Client: The target is a carrier domain-containing protein from Acidobacteriaceae: MGLDTVEIILRTEETFAIDLPDSDCAQVRTVGDLYRLVLEKLSLPYQPATETEAIPTAHNRSRLRTVTPFDFTTPDVWLTLKALIIDQLQVKDSEVHEQATFIHDLGCD

The starting nanobody, numbered sequentially along its chain, is: EVQLVESGGGLVQAGGSLRLSCVASGITGDNLHLAWYRQPPGNERDWVATIVDDTIAYADSVKGRFTVSRDNAKNTLYLQMNSLEPEDTATYYCWDLLNQIWGQGTLVTVSS

Consultant: Every structure here is a computed model, and every binding effect is predicted from those models rather than measured.

Client: Will replacing the binder's V with D at position 52 and D with N at position 54, both in CDR2, let it engage the target more strongly?

Consultant: No, far less strongly, by prediction. V52 rests against the target's helical L79, K82 and A83, while D54 only grazes its D93. The mutant has no reliable pose. Burying a charge at 52 is probably costly, though the replacements are not separated.

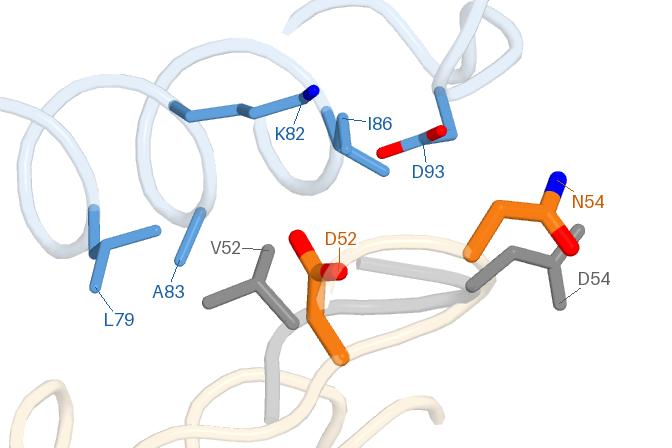
V to D at position 52 and D to N at position 54, overlaid on the earlier pose near target L79, K82, A83 and D93, with old side chains gray, new ones orange and target residues blue. In every panel, a dashed line is a polar contact in that particular model; the text follows the consensus of the predictions, so the two can differ.

Client: Is the interaction likely to be reinforced by A to R at position 57 in CDR2 and L to W at position 97 in CDR3?

Consultant: No, likely severely undermined. A57 lies against target T52, and L97 skims target L79, T80 and A83. The mutant finds no convincing placement, perhaps because one or both larger side chains lack room.

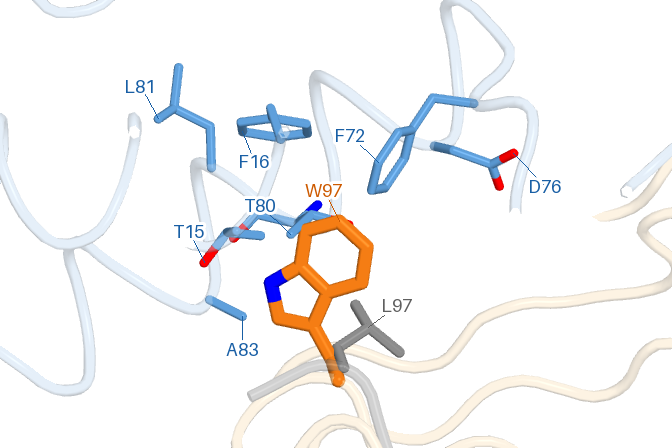
L to W at position 97, overlaid on the earlier pose near target D76, T80 and A83.

Client: Which direction does affinity move with H to F at position 33, V to I at position 52, T to N at position 55 and Q to S at position 100?

Consultant: Downward, in the prediction. Originally, H33 in CDR1 touches target A83, V52 sits on the same helix, T55 in CDR2 hydrogen-bonds to target K82 and D93, and Q100 in CDR3 meets target T15. The mutant's pose is uncertain, and no single replacement can be blamed.

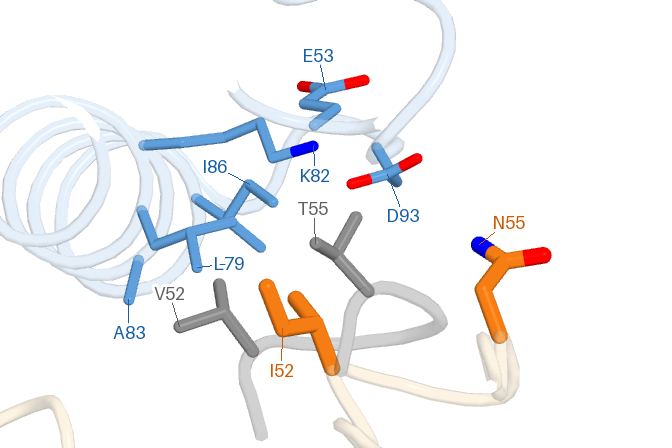
V to I at position 52 and T to N at position 55, with target E53, L79, K82 and D93.

Client: Say whether N to Y at position 31 in CDR1, with T to N at position 50 in CDR2, hurts or helps binding.

Consultant: It is predicted to hurt badly. N31 only brushes target D87 and Q90, whereas T50 leans on target L79. No dependable complex emerges. The more polar asparagine may suit that leucine poorly, but the tyrosine could also contribute.

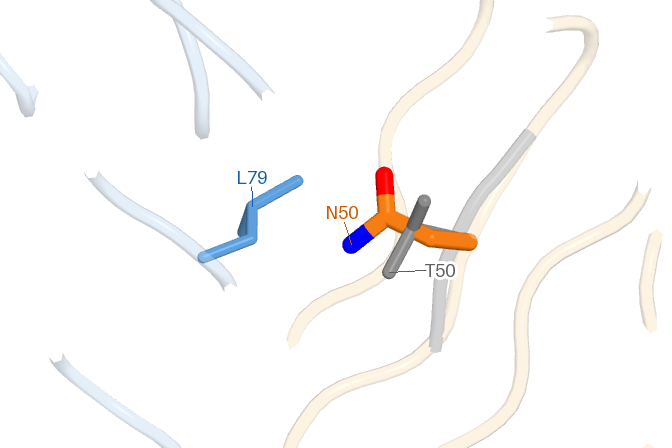
T to N at position 50, overlaid on the earlier pose beside target L79.

Client: Will L to D at position 98 in CDR3 make the binder engage more strongly?

Consultant: No, the prediction is much weaker binding. L98 covers target A83, L84 and D87, and the mutant has no settled pose. Aspartate presumably gives up the hydrophobic fit while bringing a negative charge close to D87.

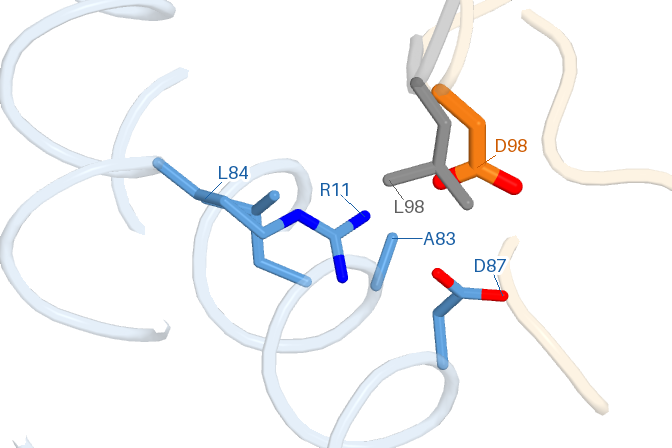
L to D at position 98, overlaid on the earlier pose near target A83, L84 and D87.

Client: Is the interaction likely to be reinforced by V to Y at position 52?

Consultant: No, likely greatly undermined, with no credible docking. Valine's space against target L79, K82 and A83 seems too tight for an aromatic ring.

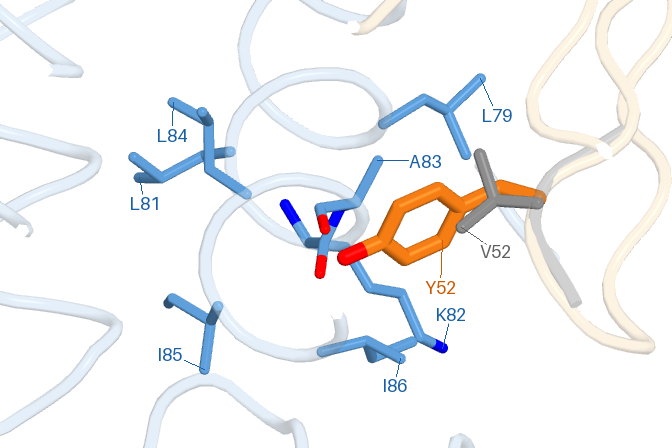
V to Y at position 52, overlaid on the earlier pose near target L79, K82 and A83.

Client: Which way does affinity move with T to Y at position 55 and L to I at position 97?

Consultant: Sharply downward, as modelled, and the pose becomes unreliable. Tyrosine probably cannot reproduce T55's short hydrogen bonds to target K82 and D93. L97 makes only glancing contact, but its replacement may matter too.

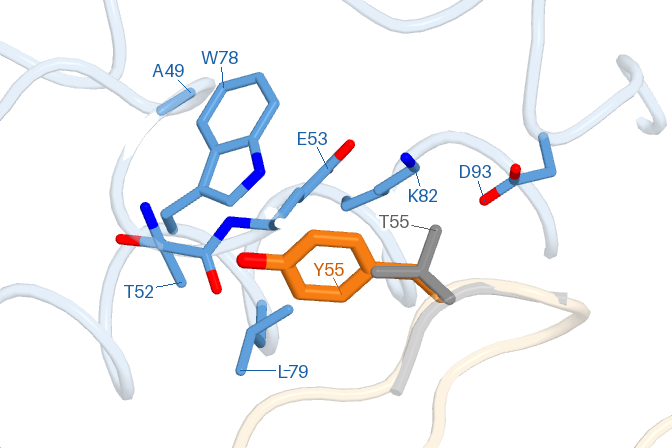
T to Y at position 55, overlaid on the earlier pose near target E53, K82 and D93.

Client: Does N to D at position 31, with Y to A at position 58 in CDR2, hurt or help?

Consultant: It is expected to hurt greatly, leaving no trustworthy pose. N31 barely reaches target D87, and Y58 barely reaches target P56, so lost contacts explain little. Repulsion from D87 or loss of the tyrosine's structural support are possibilities.

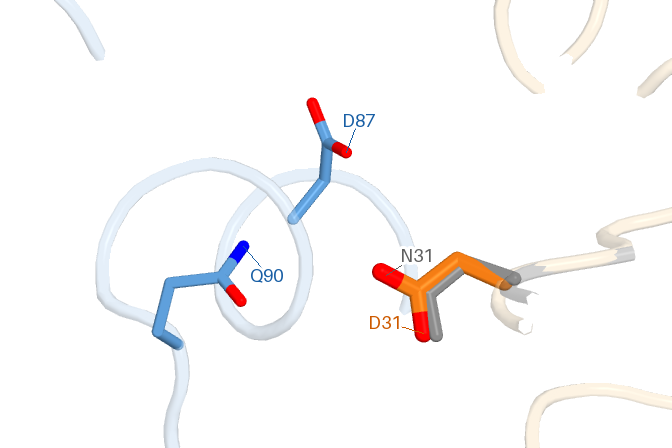
N to D at position 31, with target D87 and Q90.

Client: Will H to F at position 33, on its own, let the binder engage more strongly?

Consultant: Yes, more strongly, the prediction says. Histidine touches target A83, while phenylalanine keeps that contact and reaches I86. A nonpolar ring plausibly suits this hydrophobic face of the helix better. The binder's W47 also gains contact with target D76, although its D54 now sits near the like-charged target D93. This mutant becomes the best design so far.

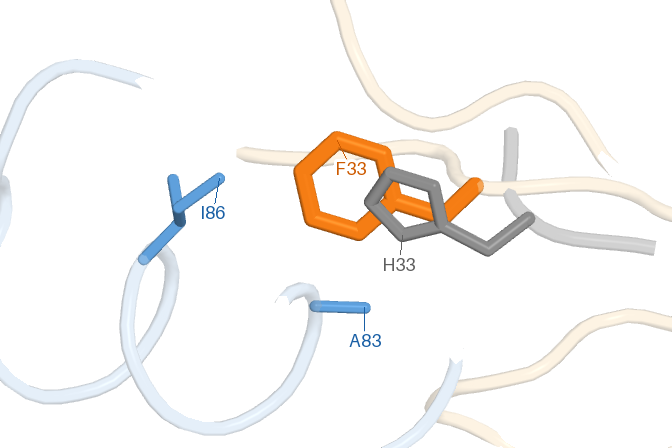
H to F at position 33, with target A83 and I86.

Client: Is that design's interaction likely to be reinforced by A to V at position 57?

Consultant: No, likely left about as is. Alanine now just grazes target L79, whereas valine settles against it and P56, and the binder's F33 adds contact with target D87. However, hydrogen bonds from the binder's N31 to target D87 and Y37 to target D76 disappear, as does W47's contact with target P75. These shifts may cancel, and the replacement is not kept.

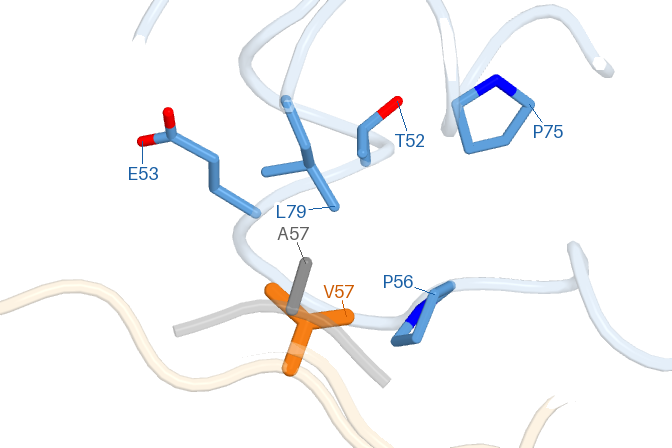
A to V at position 57, with target P56 and L79.

Client: Where does affinity go with V to T at position 52?

Consultant: Steeply downward, by prediction, without a well-defined pose. Threonine is nearly valine's shape but trades a methyl for a hydroxyl. The spot between target L79, K82 and A83 therefore seems to need nonpolar character as well as the right size.

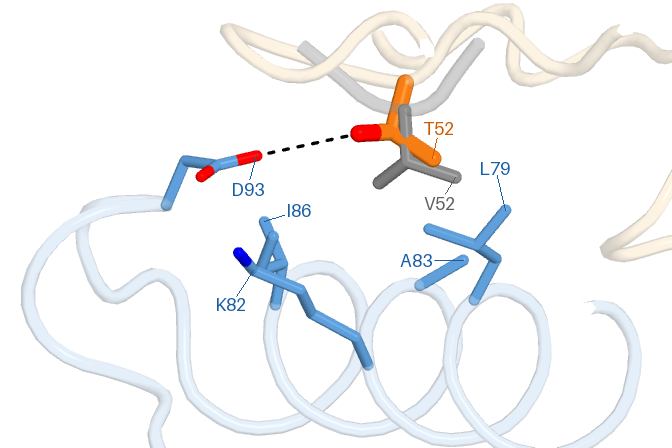
V to T at position 52, with target L79, K82 and A83.

Client: Say whether D to Y at position 53 in CDR2 hurts or helps.

Consultant: It hurts considerably in the model, which cannot place the mutant with confidence. D53 lies against target D93 despite their like charges. Removing that repulsion sounds attractive, but the ring may not fit, or aspartate may support the loop's turn.

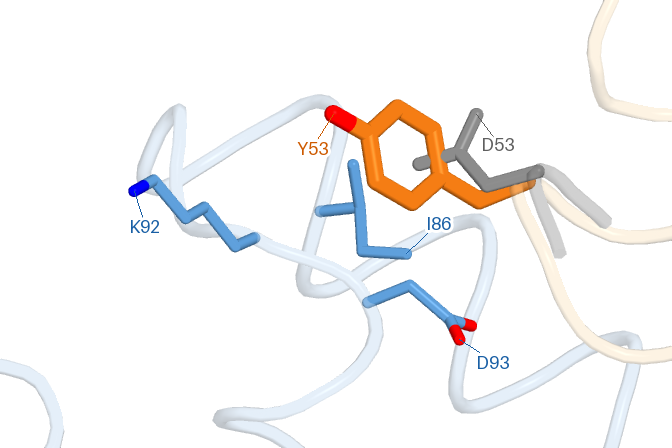
D to Y at position 53, overlaid on the earlier pose near target K92 and D93.

Client: Will L to F at position 98 give stronger engagement?

Consultant: No, far weaker engagement is predicted. Leucine's fit on target A83, L84 and D87 gives way to an unresolved pose. Phenylalanine is hydrophobic too, so its size or shape is the likely problem.

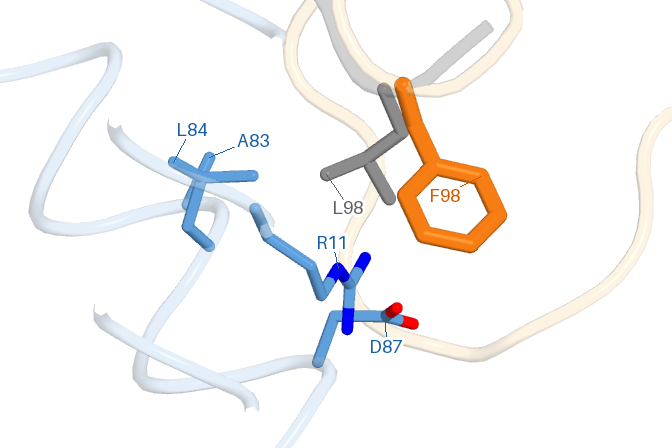
L to F at position 98, overlaid on the earlier pose near target A83, L84 and D87.

Client: Is the interaction likely to be reinforced by L to I at position 98 and N to K at position 99, both in CDR3?

Consultant: No, likely undermined. Isoleucine keeps leucine's contacts with target A83, L84 and D87, and neither residue at 99 makes lasting contact. The binder's Q100, though, loses its hydrogen bond to the backbone of target T15. Either replacement might disturb the loop.

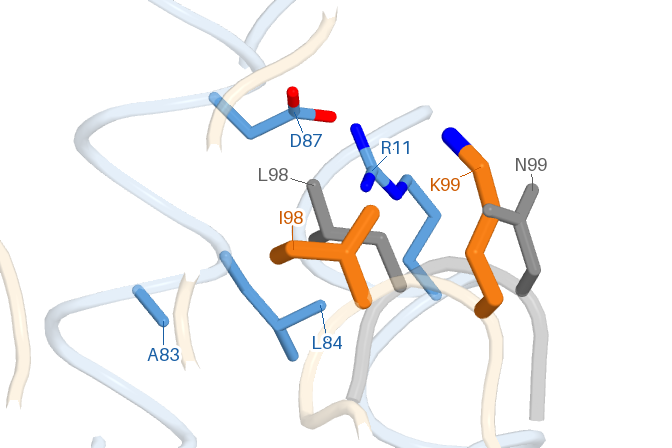
L to I at position 98 and N to K at position 99, with target A83, L84 and D87.

Client: Which direction does affinity move with L to M at position 34, D to E at position 54, A to V at position 57 and N to K at position 99?

Consultant: Upward, as computed, and the pose shifts. Where D54 merely sat near the like-charged target D93, E54 rests against it and forms a backbone hydrogen bond, as does the binder's T55. V57 again meets target P56 and L79, while W47 lets go of target P75 and D76. Positions 34, in CDR1, and 99 have no steady contact before or after. Closer pairing with D93 may explain the gain, but no single replacement can be credited. All four enter the best design so far.

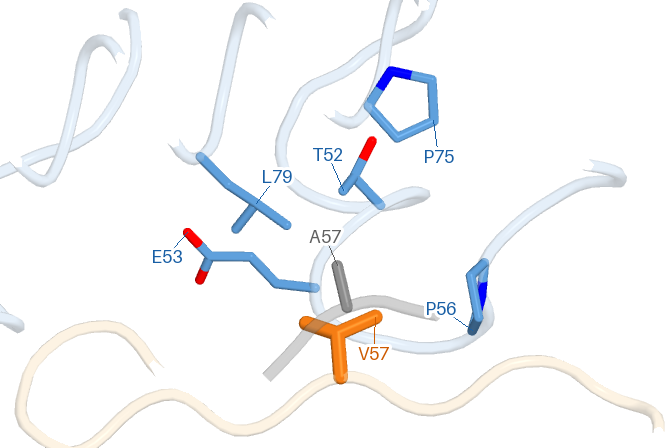
A to V at position 57, with target P56 and L79.

Client: Does D to S at position 30, with N to V at position 31, both in CDR1, hurt or help?

Consultant: It is predicted to help, and both replacements are kept. Neither position touches the target consistently before or after, so contacts do not explain the gain.

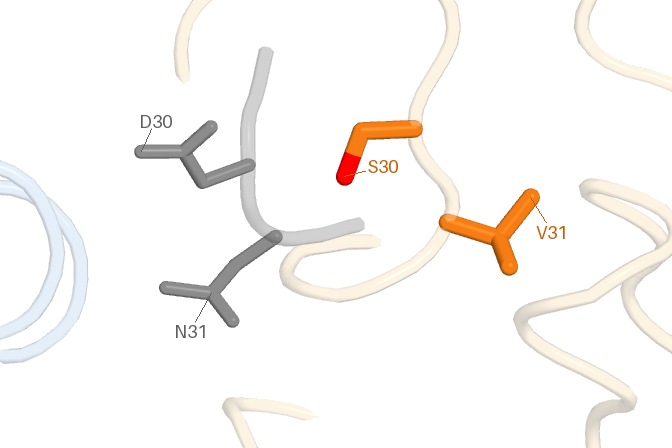
D to S at position 30 and N to V at position 31, with the old binder overlaid on the new pose and no target residue close enough to draw.

Client: Which design is best overall?

Consultant: That last mutant, predicted to bind far better than the start, with a confidently modelled interface. It carries the replacements S30, V31, F33, M34, E54, V57 and K99: EVQLVESGGGLVQAGGSLRLSCVASGITGSVLFMAWYRQPPGNERDWVATIVDETIVYADSVKGRFTVSRDNAKNTLYLQMNSLEPEDTATYYCWDLLKQIWGQGTLVTVSS

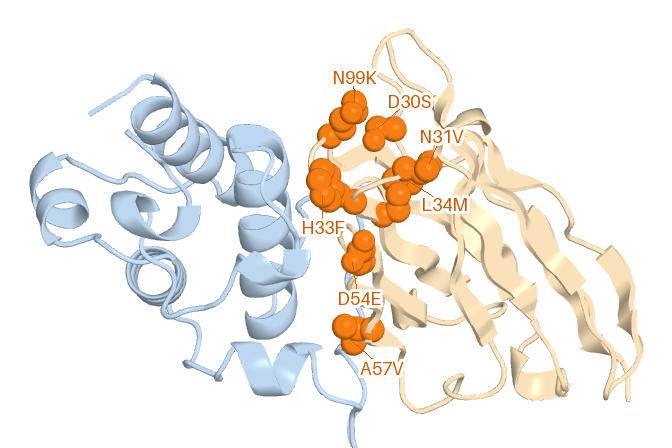
The final complex, with the target pale blue, the binder pale orange and side chains that differ from the start as orange spheres.

Client: What does this target want from a binder?

Consultant: The predictions favor well-fitted hydrophobic side chains along the target helix from L79 to D87: the binder's phenylalanine at 33, valine at 52 and leucine at 98, with T50 and L97 against L79. Beside that patch, they favor the binder's D53, E54 and T55 hydrogen-bonding to target D93, partly through backbone, with T55 also holding target K82. At the edges, the binder's Q100 bonds to the backbone of target T15, and its W95 and W102 rest on target F70.

They disfavor polar or bulky replacements at 52, aspartate or phenylalanine at 98, and tyrosine at 53. Even near matches in shape can be costly at the center, and extra contacts, as with valine at 57 alone, need not improve predicted binding.